# Fitting a Helical Minibinder to an ABM Domain-Containing Protein

The target is an ABM domain-containing protein from Bacteroidales.

Target sequence, possibly a single domain of the protein: MTRIISSIALLSVLLSCGTGEAKRPGMCAKEPMAPDGIVRLSKIEVYPQYLDEYVKHAAEVGEVSLRTEPGVLTMYAVQEREAPCRITILETYASRAAYDRHIDSEHFRKYKQETLHMIESLELSDQLPLNPANRIDNFMQ

Starting sequence of the 64-residue minibinder: DDWEKEVKKAFGAVVPTGDPELIAKAFKKLVEFIMELFPDEKEQQKAFKKLKKILKDVIEEVQS

Structure prediction before any mutation:
């Protein structure tokens, strides 16, 4: 048992050192940012009784989007330390077409269906990057 | 608006039953309906706010 686990762990370390990957496959190859790309802050207030469940759904849709959609460049969700039901998600889409594919996806539609009753409010706020040369690389381990 | 009347009609049929499964099923079907009617996410969000308000109003009417 222990020796088999140690051998598997050594092989995983060698592969990780060579590529920098974690146990799971990395993200899919990403599209370049186009002029019609979208940068957005989504500001969410979640009802307290649903917070733990909502966070699981948000983590799932974010992971699936980042791993499987070449046009989803950033999906980074945070909550306020002093008001944990107040959540902000930084979203970056390579193009308008990339965004349209995202909102038509099965994982987005599932997320919306399952979380709509958990959310007290949602604000979608389109943003302009202050330094468009500065690219955010969002990695899933 | 015609879609708002359809929402009120659908909730009006199920809310008086007091059956939470029927109400949840109606809600899910209306979410699908709204997503097809309003593909733009900002317009869709406005419609979802209205959906929730209509449900609340129907519940209050039934409880009064």
């Amino acid at each position: 048992m222990t020796r088999i686990i140690s051998s598997i762990a050594l092989l995983s370390v060698l592969l990780s050192c060579g590529t920098g990957e974690a146990k799971r496959p990395g993200m899919c190859a990403k599209e370049p940012m186009a002029p019609d790309g979208i940068v957005r802050l989504s500001k969410i207030e979640v009802y307290p009784q649903y917070l733990d469940e909502y966070v699981k759904h948000a983590a799932e849709v974010g992971e699936v989007s980042l791993r499987t959609e070449p046009g989803v460049l950033t999906m980074y969700a945070v909550q306020e330390r002093e008001a944990p039901c107040r959540i902000t998600i930084l979203e970056t889409y390579a193009s308008r077409a990339a965004y349209d594919r995202h909102i038509d996806s099965e994982h987005f539609r599932k997320y919306k269906q399952e979380t709509l009753h958990m959310i007290e409010s949602l604000e979608l706020s389109d943003q302009l990057p202050l330094n468009p040369a500065n690219r955010i690389d969002n990695f899933m381990q | 608006d015609d879609w708002e009347k359809e929402v009120k009609k659908a909730f009006g049929a199920v809310v008086p039953t007091g059956d939470p499964e029927l109400i949840a099923k109606a809600f899910k079907k209306l979410v699908e309906f709204i997503m097809e009617l309003f593909p733009d996410e900002k317009e869709q969000q406005k419609a979802f706010k209205k959906l929730k308000k209509i449900l609340k109003d129907v519940i209050e009417e039934v409880q009064s």

The target's site combines a helical surface, including Tyr99, Arg109, Lys112, Gln113 and Leu116, with strands bearing Arg40, Leu122, Leu124 and Asp126. The binder faces it with helices 2 and 3.

All structures and binding effects here come from computation, not measurement. Each round alters the current lead, the best design so far, and is judged against it.

## Along helix 2

Round 1 concerns p.Ala24Leu, which leaves predicted affinity about as it is. Binder Ala24 has no lasting partner, whereas leucine reaches target His117. Helix 2 also gains a salt bridge to target Glu114, but helix 3 loses those to Lys112 and Asp126, so the changes may cancel. The starting design remains the current lead.

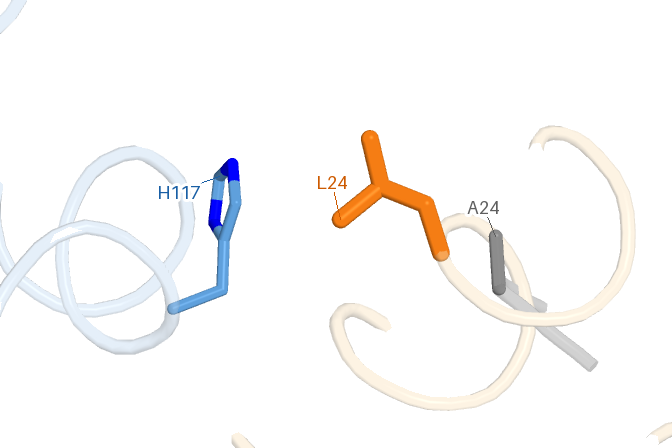
The p.Ala24Leu edit beside target His117, with the old side chain gray, the new one orange and the target blue. In every panel, a dashed line is a polar contact in that particular model; only those that persist from model to model count as bonds in the text.

Round 2 introduces p.Glu32Asp; relative to the current lead, computed binding is essentially unchanged. The shorter acid trades a hydrogen bond and packing with target Gln113 for a salt bridge to Arg109, apparently an even exchange. The edit is not kept.

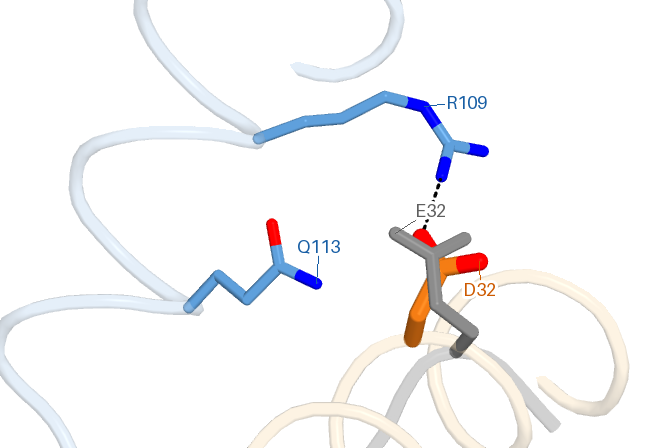
The p.Glu32Asp edit with target Arg109 and Gln113.

## Helix 3 and its neighbors

Round 3 examines p.Lys28Gln/p.Glu32Ser/p.Glu36Lys/p.Glu41Gln. Predicted binding is diminished, and the set is dropped. In the current lead, binder Lys28 and Glu32 hydrogen-bond with target Gln113, binder Glu36 grazes target Arg109, and binder Glu41 pairs with target Arg40 and Lys112. The variant cannot be placed reliably. Removing acids opposite a basic surface is a plausible cause, though no single edit can be blamed.

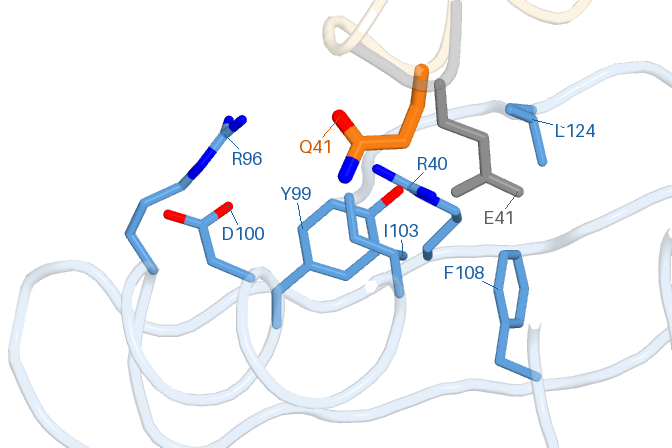
The p.Glu41Gln edit, overlaid on the earlier pose, near target Arg40, Tyr99, Phe108 and Leu124.

In round 4, p.Glu41Phe renders the binder less sticky in the prediction. Besides its salt bridges, binder Glu41 hydrogen-bonds to target Tyr99 and rests against Tyr99, Phe108 and Leu124. Phenylalanine yields no dependable pose and is rejected. Despite its hydrophobic neighbors, this position probably needs the polar interactions of a carboxylate.

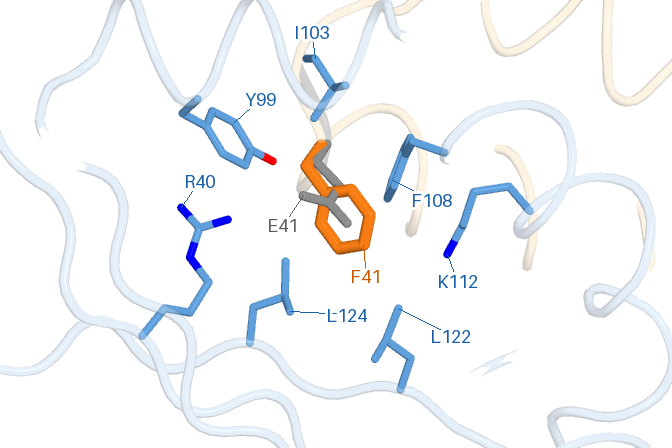
The p.Glu41Phe edit among target Arg40, Tyr99, Phe108, Lys112 and Leu124.

In round 5, the binder is altered by p.Met35Gln/p.Asp40Met/p.Gln45Met/p.Leu51Ile. Its modelled grip loosens, so the current lead stands. Beforehand, binder Met35 lies against target Arg109 and Lys112, and binder Gln45 against target Leu122; binder Asp40 and Leu51 only brush target Arg96 and Leu116, respectively. Lost methionine packing may matter, but the variant's placement is too uncertain to tell.

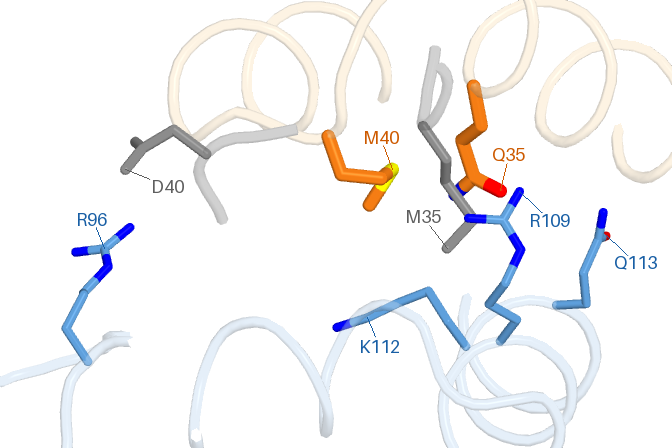
The p.Met35Gln/p.Asp40Met edits, overlaid on the earlier pose, with target Arg96, Arg109, Lys112 and Gln113.

Round 6 concerns p.Leu37Lys/p.Gln45Asn, which weakens predicted affinity. Binder Leu37 has no persistent target contact, while binder Gln45 meets target Leu122. No trustworthy pose emerges, so the contacts leave the loss unexplained. Neither edit is retained.

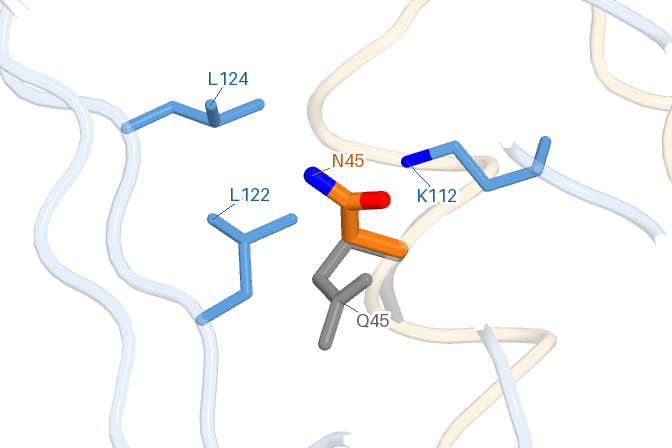
The p.Gln45Asn edit, overlaid on the earlier pose, with target Lys112, Leu122 and Leu124.

Round 7 introduces p.Gln45Ser; against the current lead, computed binding holds roughly steady. Serine only skims target Leu122 and Leu124, suggesting that glutamine's packing there contributes little. The starting design stays in place.

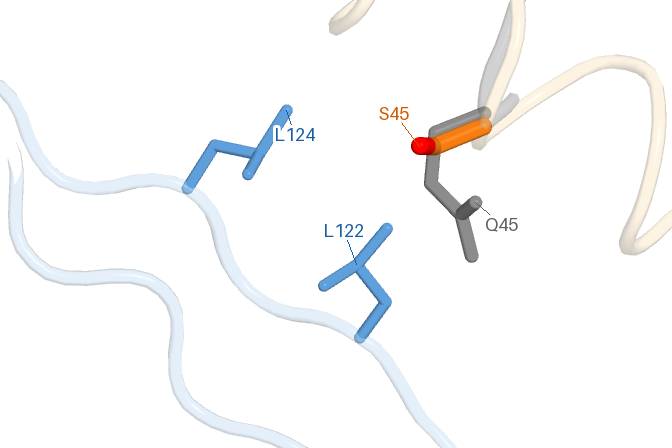
The p.Gln45Ser edit beside target Leu122 and Leu124.

Round 8 examines p.Lys52Ser. Predicted binding is reduced, and lysine stays. Binder Lys52 hydrogen-bonds to the backbone of target Leu116 and Ile119 and leans on Leu116. The variant has no well-defined pose; serine is presumably too short to reach those backbone carbonyls.

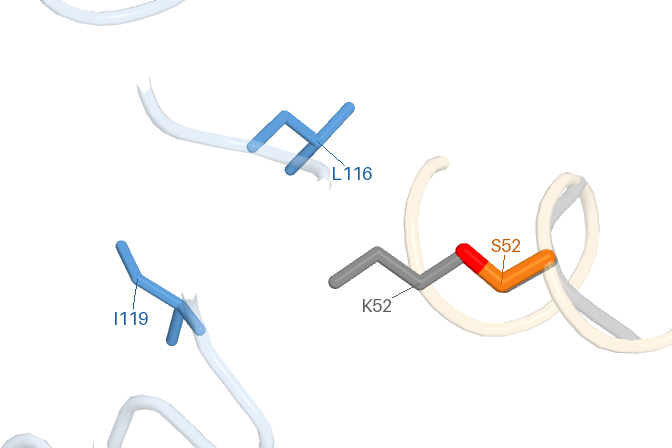
The p.Lys52Ser edit, overlaid on the earlier pose, with target Leu116 and Ile119.

In round 9, p.Lys42Arg/p.Gln45Trp renders the binder far stickier in the prediction, and this variant becomes the current lead. Arginine preserves lysine's packing on target Leu124 and salt bridge to Asp126, adding a hydrogen bond to the Leu124 backbone. Tryptophan extends beyond target Leu122 to cover Leu116, Ile119, Glu120 and Ser121. Either edit or both could supply the gain, which comes despite some other contacts with target Leu116 being lost.

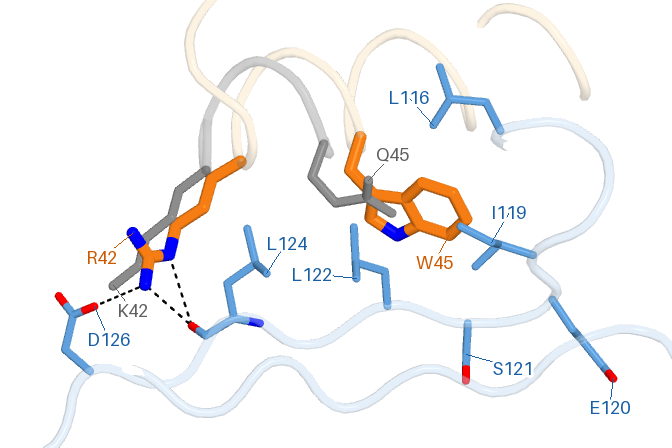
The p.Lys42Arg/p.Gln45Trp edits with target Leu116, Ile119, Glu120, Ser121, Leu122, Leu124 and Asp126.

## Across both contact helices

In round 10, the binder is altered by p.Ala24Leu/p.Glu32Thr/p.Pro39Lys/p.Trp45Asn. Its modelled grip tightens, and all these edits pass into the current lead. Leucine reaches target His117, and threonine hydrogen-bonds to target Gln113, against which the previous lead's glutamate only packs. The loop lysine, like proline, scarcely meets the target, while asparagine gives up tryptophan's broad packing.

The pose also shifts. Binder Phe27 and Val31 regain target Leu116, and binder Lys28 pairs with target Glu114. Meanwhile, binder Glu41 loses target Phe108 and Lys112, and binder Arg42 loses its backbone hydrogen bond. Better seating of helix 2 may outweigh these losses, but no edit can be credited alone.

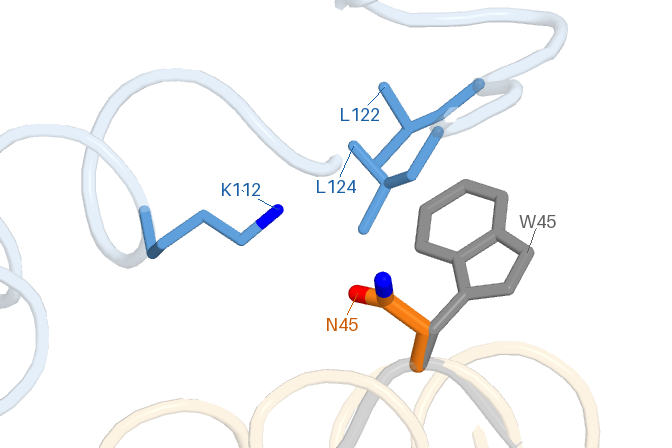
The p.Trp45Asn edit, with the old binder overlaid on the new pose, near target Lys112, Leu122 and Leu124.

Round 11 concerns p.Glu41Pro/p.Asn45Gly/p.Phe48Ile/p.Lys53Arg, which greatly weakens predicted affinity and is discarded. It removes the binder's Glu41 carboxylate and its Phe48 ring, which rests on target Lys112 and Leu116. Binder Asn45 and Lys53 have little or no contact to lose. The variant's position is unresolved, but both lost contacts and destabilization of helix 3 by proline and glycine are plausible causes.

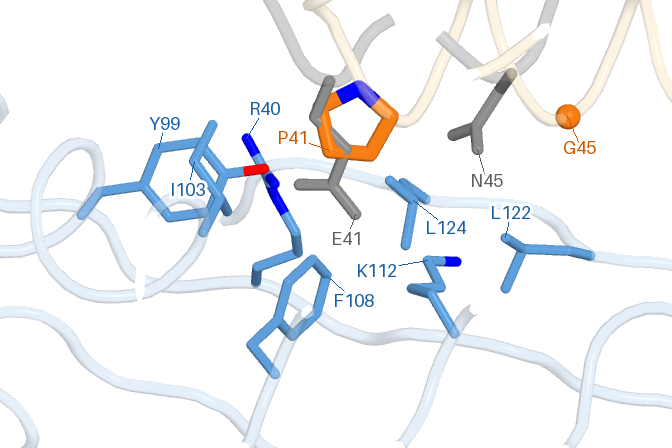
The p.Glu41Pro/p.Asn45Gly edits with target Arg40, Tyr99, Ile103, Leu122 and Leu124.

## Helix 2 and the periphery

Round 12 introduces p.Lys28Phe; relative to the current lead, computed binding deteriorates sharply. Binder Lys28 lies along target Gln113 and forms a salt bridge with Glu114. Phenylalanine gives no reliable arrangement, perhaps because a bulky, uncharged ring suits this polar patch poorly. Lysine is retained.

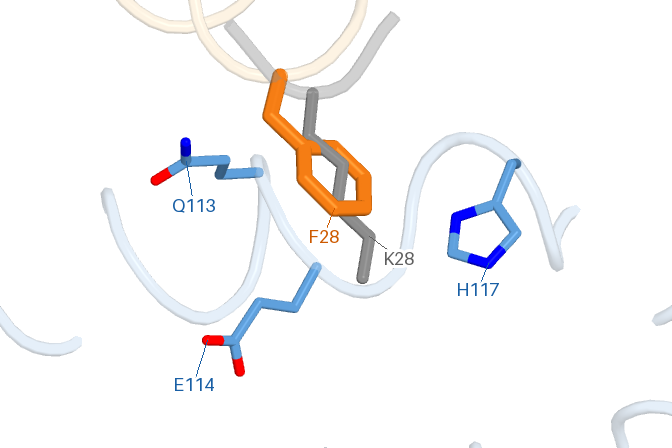
The p.Lys28Phe edit with target Gln113, Glu114 and His117.

Round 13 examines p.Glu36Asp. Predicted binding is enhanced, and the edit joins the current lead. Glutamate has no stable partner here, whereas aspartate forms a salt bridge with target Arg109. Binder Arg42 also recovers its hydrogen bond to the target's Leu124 backbone. Since charge is unchanged, the shorter side chain probably positions its carboxylate better.

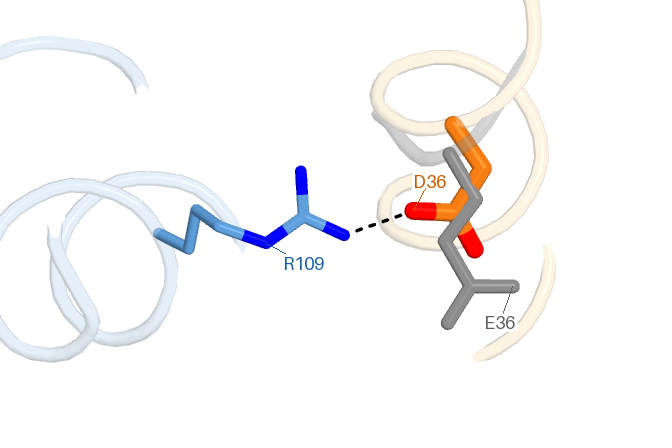
The p.Glu36Asp edit beside target Arg109.

In round 14, p.Leu24Lys/p.Thr32Glu renders the binder less sticky in the prediction and is set aside. Lysine loses leucine's packing on target His117, while glutamate, like threonine, hydrogen-bonds to target Gln113. The lost packing may contribute, but the edits are not separated, and leucine alone makes little difference in round 1.

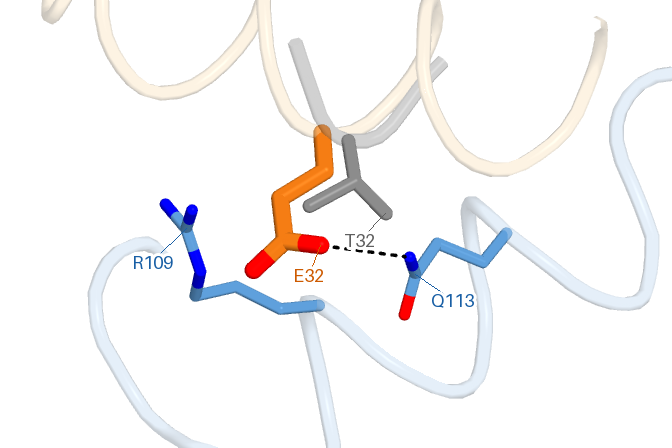
The p.Thr32Glu edit with target Arg109 and Gln113.

In round 15, the binder is altered by p.Glu21Ile/p.Leu24Tyr/p.Met35Asp/p.Lys52Met. Its modelled grip loosens greatly, and the current lead stands. Binder Glu21 has no regular partner, but binder Leu24 packs against target His117, and binder Met35 against target Arg109 and Lys112. Without a credible pose, the new contacts are unknown. Methionine cannot make binder Lys52's hydrogen bonds to the target backbone, a possible contributor consistent with round 8.

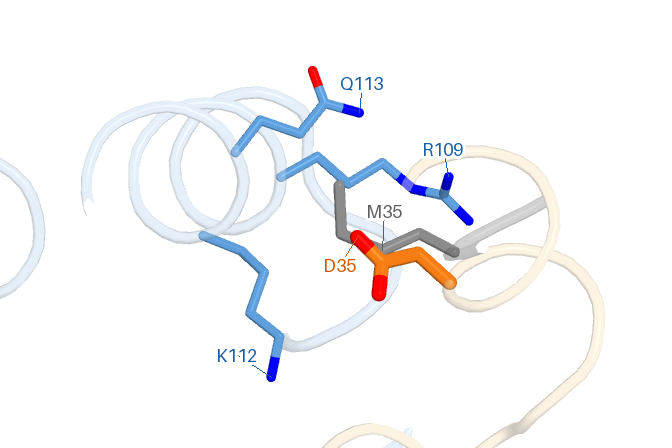
The p.Met35Asp edit with target Arg109, Lys112 and Gln113.

Round 16 concerns p.Val7Ile/p.Glu21Lys, which leaves predicted affinity much as it is. Neither binder position, in helices 1 and 2 respectively, engages the target consistently before or after, which likely explains the result. The edits are not carried forward.

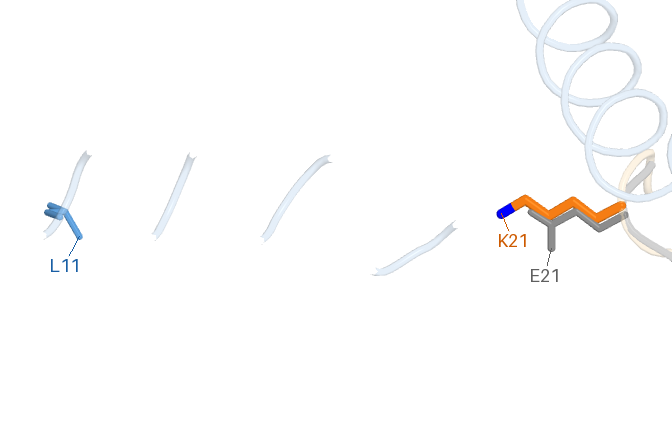
The p.Glu21Lys edit with target Leu11.

## The whole interface

The best design overall comes from round 13 and differs from the start by p.Ala24Leu/p.Glu32Thr/p.Glu36Asp/p.Pro39Lys/p.Lys42Arg/p.Gln45Asn. It is predicted to bind far better than the start, with a confidently modelled interface.

Its sequence: DDWEKEVKKAFGAVVPTGDPELILKAFKKLVTFIMDLFKDEREQNKAFKKLKKILKDVIEEVQS

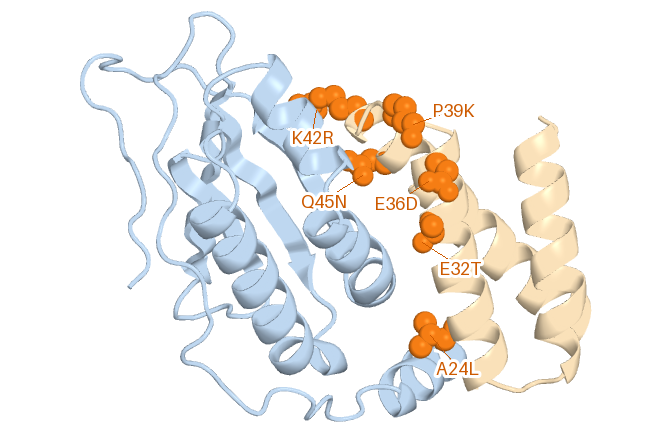
The whole complex, with the target pale blue, the binder pale orange and side chains that differ from the start as orange spheres.

On binder helix 3, the predictions favor glutamate at 41 for target Arg40 and Tyr99, and lysine at 52 for the target backbone at Leu116 and Ile119. Arginine at 42 engages target Leu124 and Asp126, and phenylalanine at 48 covers target Lys112 and Leu116, although neither is tested alone. Position 45 accommodates both large and small side chains, depending on context.

On binder helix 2, they favor complementary charges: lysine at 28 opposite target Glu114, and aspartate at 36 opposite target Arg109. Around these, the best design places a hydrogen-bonding threonine at 32 for target Gln113, and hydrophobic side chains at 24, 27, 31 and 35 along the target surface from His117 to Arg109.

The predictions argue against phenylalanine in place of the charges at binder positions 28 and 41, and against shortening binder Lys52 to serine. Less directly, they discourage polar replacements for binder Met35 and helix-breaking residues in helix 3.